Q: The target is an HD domain-containing protein from Pedobacter.

Target sequence: MNTKTPINVHDSGKGMFNTRSGLLVDFNNPKAEMIISEDIAHALSRICRFGGHTLGHYSVAAHSLLVAALAPEGMKLEALMHDAAEAYVGDVIKPLKNLLGEVYESIEHAFESVIIEKYYLDGQLLKEIKKYDRCALEMEHAAYIKDDLSAYHHIHSLIVSEIGGNFQQYQLPEIFMCQLDKYQQQRLRNMEAPDNIYFI

Starting nanobody, numbered sequentially like the target: QVQLQESGGGLVQPGGSLRLSCAASGSTLSDFFTGWYRQDPGKGRELVALILPNDRIIYAGSVKGRFTISRDNAKNTVYLEMSSLKPEDTAVYYCNAFKVVGRGSFESFWGQGTQVTVSS

Predicted starting complex, target first:
């Protein structure tokens, strides 16, 4: 009997999934080596907020950039990465998540824990991000569910200000990666040498 | 309901300074995101500086360190102190106040704009 097609998301391989990079992810036991930033940026840019029921396209990556724009300088890394697990488990709307229960939530938590560890995210700052995430949610609901053009323009202006230029949806993977690198470098500089000049 | 009136624009040489004012009436600004946007002819409005209801401040990267936004709640007025002005700062500057009211309700109010021109 010949071998079958390569394993992919359509395989009955018991919680295994190939990402865009070709890495094999185990939903039963996610590990840091299975998770890379390029896969996160790619997936979040293609995952629509609100289950895709928006009038126009609005991705989790765009949402992450808005939360980073609203967040203080010292927690922009946490803001950008607060939904990074959704690159693997999806952006499941709350009513459905509640019905799925503990199985989904335990898998989501496992990815969140690995990402927190891999990216050195601060758990206290992640709690503080929630108020900026809620503010973003209310603006997004106005713009993309209620079709308020003024809310749309304010969201766009905030993201443009944060990234330093205009953007199109297809550019979001590269923009997300650029912002991730920027915020990681800012975190490293602040930790290593607030009063030290050896990096000049 | 909220009405915004800008003042303080004008012509200035590169390296110069200006102070813009935005007086609000009809409601207090304390519950609003309040700030300044600017627009070149034929382009969209870009954020310059914003004060959040909790007094946290956001600056566009292009103006950080040169511009200072402030709010005087007693006068219901927002200011933009502009220094080290460059020709690329030339634009119409608009005052804005917006508020998220819950369940996606959104209010946004604009002034009429004031011209800033930075030229030799």
């Amino acid at each position: 009997m010949n071998t079958k097609t390569p394993i992919n998301v359509h395989d009955s391989g018991k919680g295994m999934f190939n990402t865009r990079s070709g890495l094999l992810v185990d939903f039963n036991n996610p590990k840091a080596e299975m998770i890379i930033s390029e896969d996160i940026a790619h997936a979040l840019s293609r995952i629509c907020r609100f289950g895709g029921h928006t009038l126009g396209h609005y991705s989790v990556a765009a949402h992450s950039l808005l939360v980073a724009a609203l967040a203080p300088e010292g927690m922009k890394l946490e803001a950008l990465m607060h939904d990074a697990a959704e690159a693997y488990v999806g952006d499941v709307i709350k009513p459905l998540k509640n019905l799925l229960g503990e199985v989904y939530e335990s898998i989501e938590h496992a990815f969140e824990s690995v990402i927190i560890e891999k990216y050195y995210l601060d758990g206290q700052l992640l709690k503080e991000i929630k108020k900026y995430d809620r503010c973003a949610l209310e603006m997004e609901h106005a713009a993309y569910i209620k079709d308020d053009l003024s809310a749309y323009h304010h969201i766009h202006s905030l993201i443009v200000s944060e990234i330093g230029g205009n953007f199109q949806q297809y550019q979001l993977p590269e923009i997300f990666m650029c912002q991730l690198d920027k915020y990681q470098q800012q975190r490293l500089r602040n930790m290593e040498a607030p009063d030290n000049i050896y990096f000049i | 309901q909220v009405q915004l009136q800008e003042s303080g624009g004008g012509l200035v040489q590169p390296g110069g300074s200006l102070r813009l004012s935005c007086a609000a009436s009809g409601s207090t600004l304390s519950d609003f995101f309040t700030g300044w946007y600017r627009q070149d002819p034929g382009k969209g409005r870009e954020l310059v500086a914003l004060i959040l209801p909790n007094d946290r401040i956001i600056y566009a990267g292009s103006v950080k360190g040169r511009f200072t936004i402030s709010r005087d709640n007693a006068k219901n007025t927002v200011y933009l102190e502009m220094s080290s002005l460059k020709p690329e700062d030339t634009a119409v500057y608009y005052c804005n106040a917006f508020k998220v009211v819950g369940r996606g309700s959104f209010e946004s109010f604009w002034g009429q704009g004031t011209q800033v021109t930075v030229s030799s």

A: All structures and binding changes here are computed from modelled interfaces, and none is measured.

Q: What does F98Q in the binder's CDR3 do?

A: It is predicted to impair binding severely. F98 rests against the target's M139 and H154, and with glutamine the model finds no reliable binding arrangement. A polar amide probably cannot replace the ring's broad hydrophobic surface. The starting design remains the baseline.

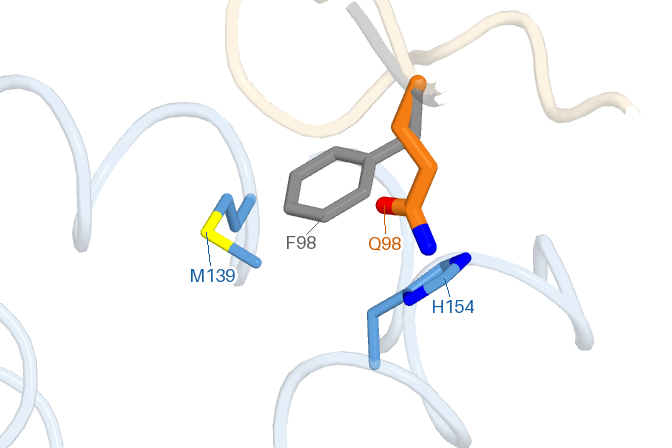
F98Q laid over the baseline pose near M139 and H154, with the old side chain gray, the new one orange and target residues blue. Throughout, dashed lines are the polar contacts of just the one model drawn; some don't hold up in repeat predictions, and the text doesn't count them.

Q: What about G104D, further along that loop?

A: The calculation strongly disfavors it, and the baseline stands. The backbone of G104 hydrogen-bonds to the target's E138, while the aspartate variant has no dependable pose. Placing one negative charge near another may be the trouble.

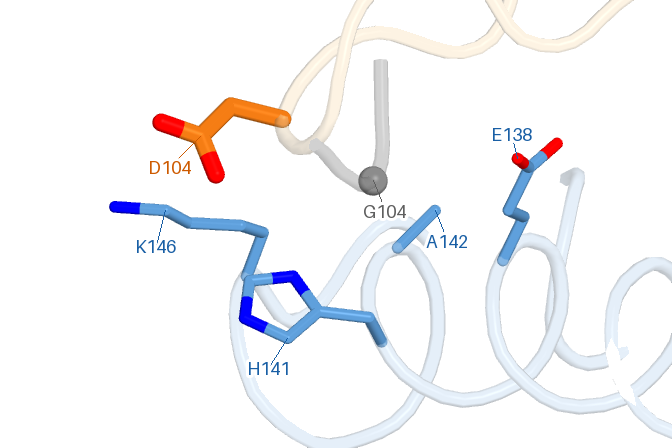
G104D with target E138, H141, A142 and K146.

Q: How does R56N in CDR2 fare?

A: It is predicted to improve binding and becomes the baseline. Arginine hydrogen-bonds to the backbone of target L70 and A71 and lies against P72, whereas asparagine only grazes P72. The binder's N54 gains a hydrogen bond to target Y132, though its F106 loses contact with target D148. The shorter side chain may let CDR2 settle differently, but the contacts explain the gain only partly.

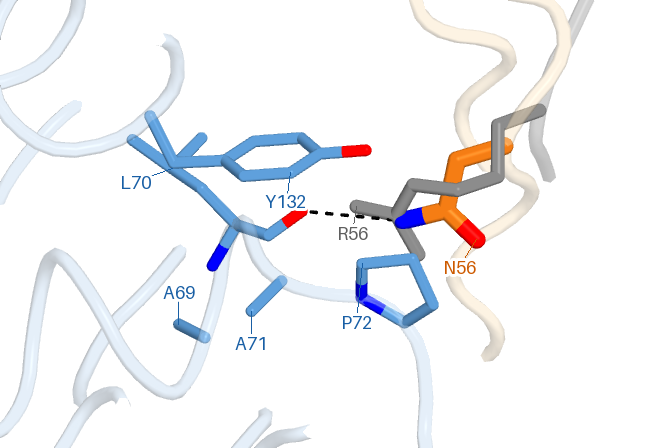
R56N with target L70, A71, P72 and Y132.

Q: And L52Y, also in CDR2?

A: By the model, this variant is far less likely to bind, so leucine stays. L52 only brushes the target's L70 and Y132, yet tyrosine leaves the complex without a credible pose. There may be too little room for a longer, rigid ring.

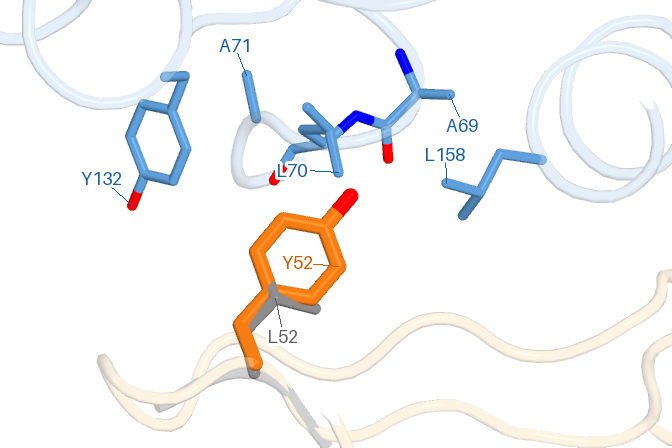
L52Y laid over the baseline pose near target L70, Y132 and L158.

Q: What happens with R103G in CDR3?

A: It is predicted to be beneficial and joins R56N in the baseline. Position 103 hydrogen-bonds to target K146 through its backbone, which glycine does as well, while the binder's G104 loses its bond to target E138. Removing a positive charge near the lysine or freeing the loop could help, although the contacts show no clear cause.

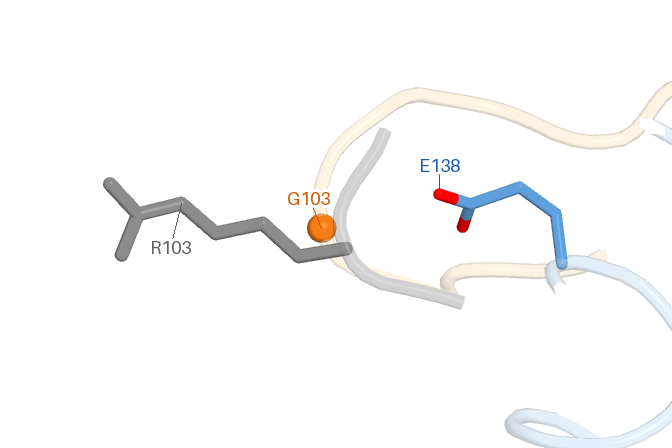
R103G with target E138.

Q: What does N56M do back in CDR2?

A: The calculation heavily disfavors it, and asparagine is kept. In the current baseline, N56 nestles against the target's P72 and Y132; with methionine, no convincing complex forms in the model. Arginine and asparagine can both donate hydrogen bonds, so this spot beside exposed target backbone may need a polar side chain.

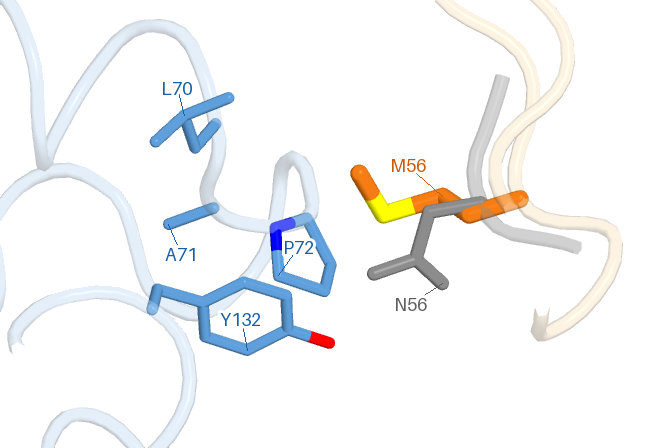
N56M with target L70, A71, P72 and Y132.

Q: How about V100R in CDR3?

A: It is predicted to be highly deleterious and is dropped. V100 fits against the target's E138 and M139, and the arginine variant cannot be placed with confidence. A salt bridge to the glutamate might seem plausible, but the site apparently suits a compact hydrophobic group better than a long, charged one.

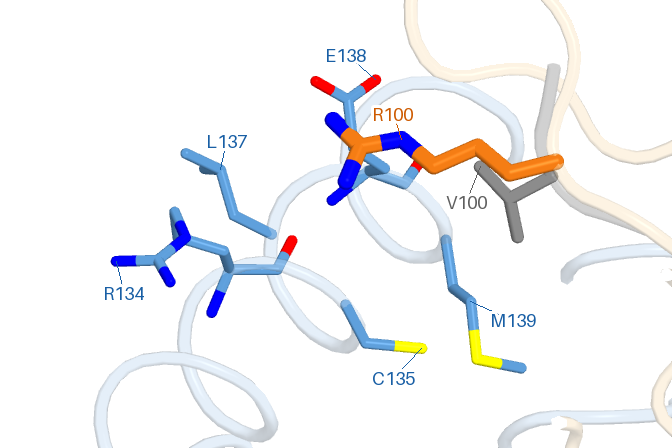
V100R laid over the baseline pose near target R134, C135, E138 and M139.

Q: What is the result of G104H?

A: It is predicted to be neutral, leaving the baseline as it is. G104 at this stage only skims the target's H141, A142 and K146, and histidine leans on H141 without a net gain. That suggests size alone is not what counts against aspartate here.

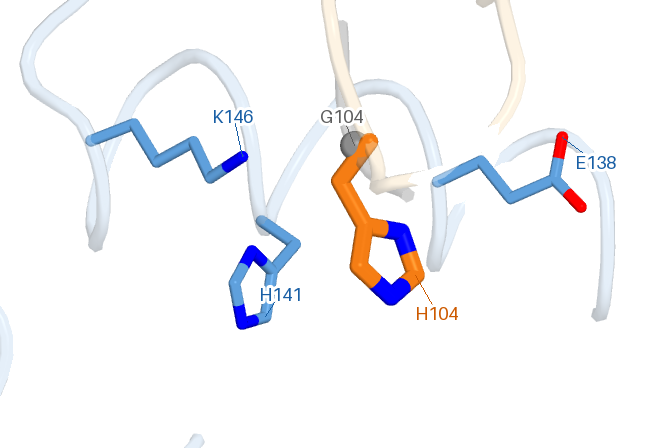
G104H with target E138, H141 and K146.

Q: What does F33G do in CDR1?

A: The binder becomes much less likely to bind, by the model, so F33 stays. Its ring covers the target's C135, and with glycine the pose becomes uncertain. Removing the side chain probably leaves a hydrophobic gap and may also loosen the loop.

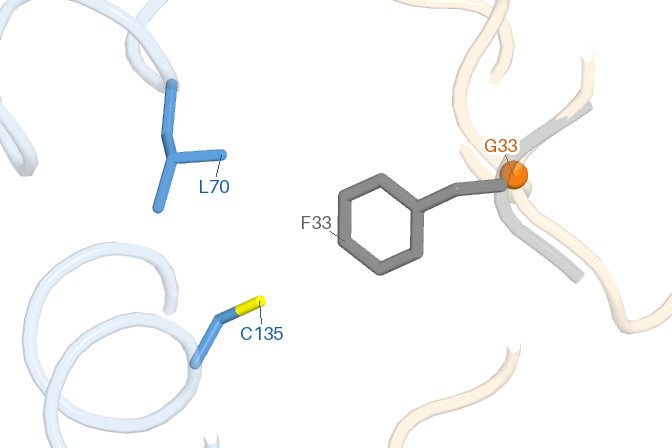
F33G with target L70 and C135.

Q: And F98Y in CDR3?

A: It is predicted to impair binding sharply and is not kept. Tyrosine meets the target's M139 and H154 just as phenylalanine does, so the contacts do not explain the drop. The hydroxyl may be crowded or buried without a partner. Together with the glutamine result, this suggests a site that favors a wholly nonpolar side chain.

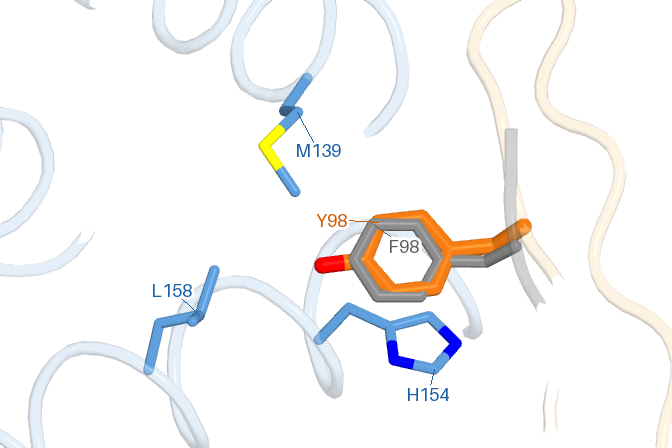
F98Y with target M139, H154 and L158.

Q: How does V101G turn out in the same loop?

A: The calculation favors it, and it enters the baseline alongside R56N and R103G. Valine and glycine alike make only glancing contact with target E138, but the backbones of binder G103 and G104 now hydrogen-bond to that glutamate. Added flexibility plausibly lets the loop turn its amide groups toward the carboxylate.

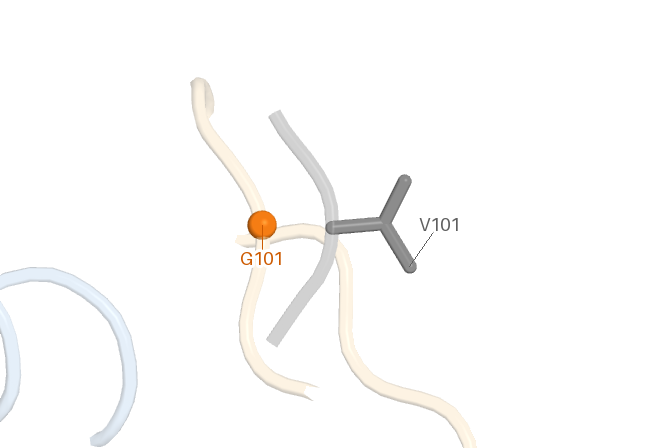
V101G, with no target residue close enough to draw.

Q: What about I57K in CDR2?

A: It is predicted to leave binding about the same and is not adopted. Neither isoleucine nor lysine makes lasting contact with the target, so the new charge probably just faces solvent.

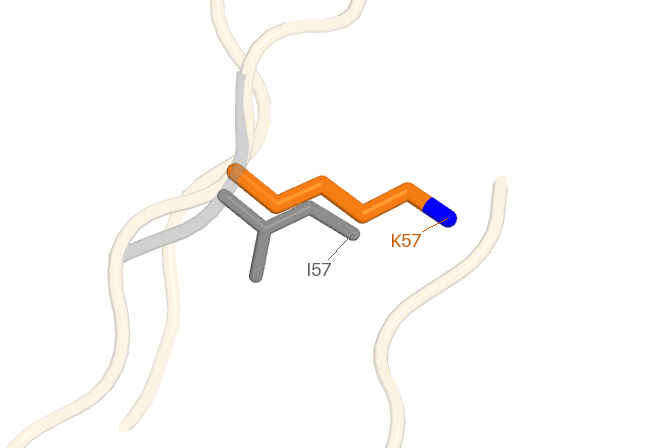
I57K, with no target residue near enough to show.

Q: What follows from F106L in CDR3?

A: It is predicted to be deleterious, so phenylalanine remains. F106 spans the target's M139, A142, S150, A151 and H154, and leucine reaches all but A142. In CDR2, L52 also loses its packing with target Y132, and N56 loses a backbone hydrogen bond it has by now formed with target L70. The smaller side chain may shift how the whole binder sits.

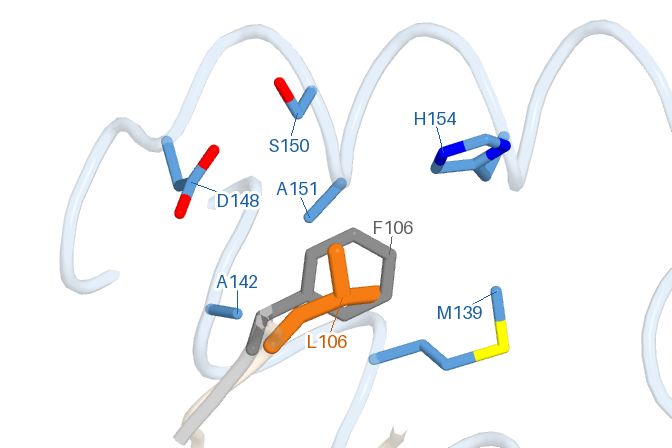
F106L with target M139, A142, S150, A151 and H154.

Q: What does G104D do on the present baseline?

A: The calculation disfavors it again, though less severely, and glycine stays. The backbone bond from position 104 to target E138 disappears, and aspartate only brushes target K146. Binder G101 picks up a bond to E138, but G103 loses its bonds to E138 and K146, and F106 slips off target M139. Since histidine is tolerated in an earlier round, charge repulsion remains a reasonable explanation.

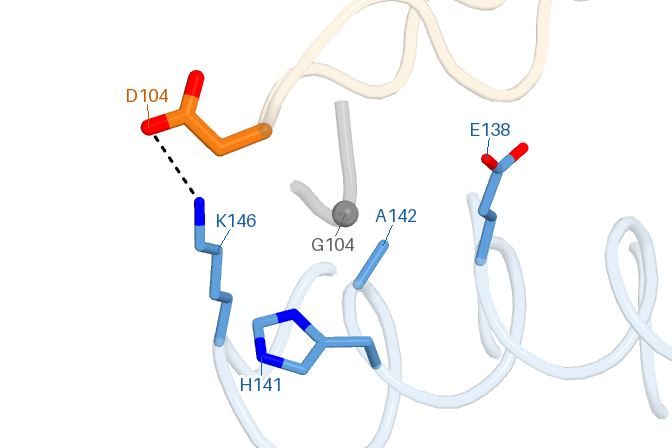
G104D with target E138, H141, A142 and K146.

Q: And K99I, in CDR3 as well?

A: It is predicted to be neutral, and the baseline is unchanged. Although position 99 lies between two binder residues that touch the target, neither lysine nor isoleucine engages it steadily. The side chain likely points away.

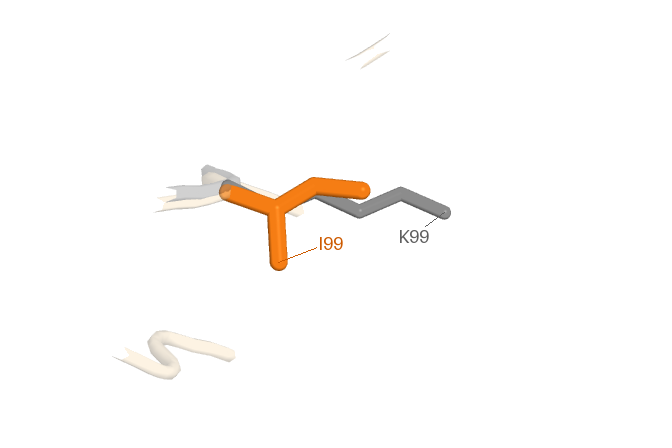
K99I, with no target residue within drawing range.

Q: How does F106M compare with the baseline?

A: By the model, it is much less likely to bind and is set aside. Methionine keeps contact with target A151 and H154 but gives up M139, A142 and S150. Binder W110 gains contact with target H153, while L52 and N56 lose their packing with target Y132 and P72, respectively. Like leucine, this flexible chain seems unable to fill the space a flat ring occupies.

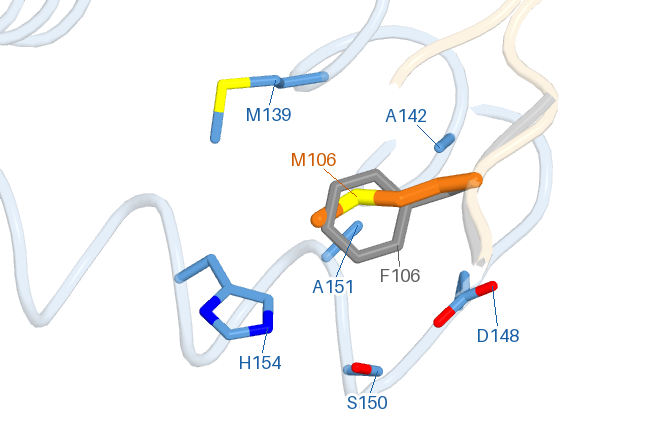
F106M with target M139, A142, S150, A151 and H154.

Q: What does I57L do in CDR2?

A: The calculation is indifferent to it, so isoleucine stays. Leucine has no persistent target contact either, which agrees with the lysine result: this position appears to lie outside the interface.

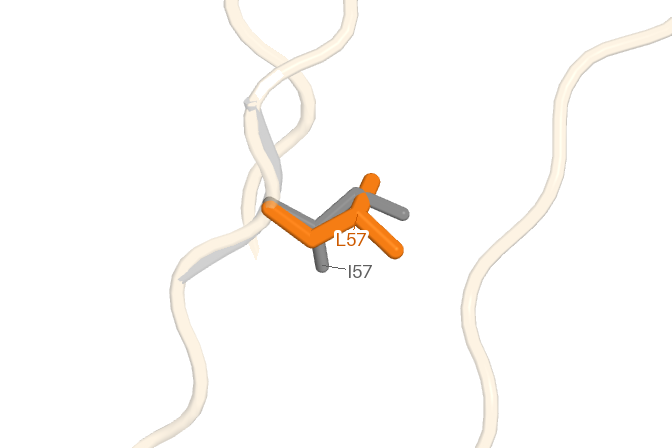
I57L, with no target residue close enough to appear.

Q: What about N96A, at the base of CDR3?

A: It is predicted to be strongly deleterious and is not carried forward. N96 only lightly touches target H154, and alanine has no steady contact. Binder F33 gains contact with H154, but Y37, L52 and F98 lose their packing with target H154, Y132 and M139, respectively. Asparagine may help hold the surrounding side chains in position.

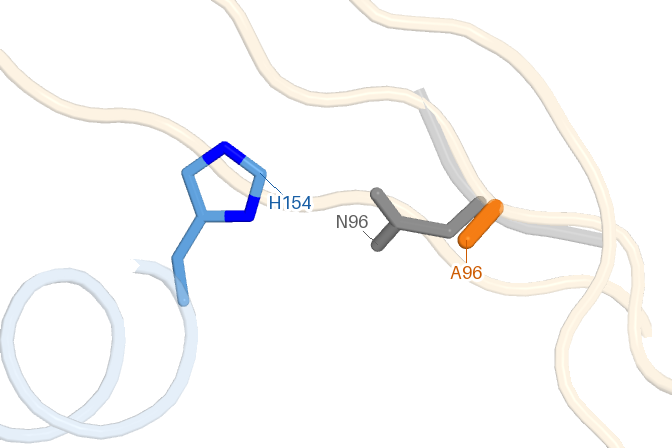
N96A with target H154.

Q: Which design is best overall?

A: The one with R56N+V101G+R103G. By the model it is far more likely to bind than the starting nanobody, and its interface is predicted with confidence.

Its sequence: QVQLQESGGGLVQPGGSLRLSCAASGSTLSDFFTGWYRQDPGKGRELVALILPNDNIIYAGSVKGRFTISRDNAKNTVYLEMSSLKPEDTAVYYCNAFKVGGGGSFESFWGQGTQVTVSS

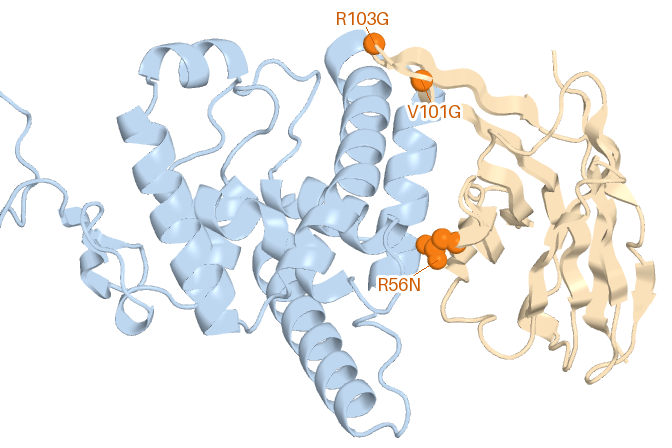
The final complex, with the target pale blue, the binder pale orange and side chains that differ from the start as orange spheres.

Q: What does this target want from a binder?

A: The predictions favor hydrophobic cover for its helical surface: phenylalanine at binder position 33 over C135, at 98 against M139 and H154, and at 106 across M139, A142, S150, A151 and H154, with a compact valine at 100 beside E138 and M139. The binder's Y37, S108 and W110 also surround target H154, and its L47 meets target S161, though these are untested. Asparagine is favored at binder position 96, apparently as support.

At the edges, the model favors well-placed hydrogen bonds. Glycines at binder positions 101, 103 and 104 seem to let the CDR3 backbone engage target E138 and K146. In CDR2, a short polar N56 bonds to the backbone of target L70, while N54 and L52 meet target Y132. Binder positions 57 and 99 tolerate the changes tried.

The predictions argue against polar groups at binder position 98, loss of the ring at 33 or 106, tyrosine at 52, methionine at 56, alanine at 96, arginine at 100 and a negative charge at 104.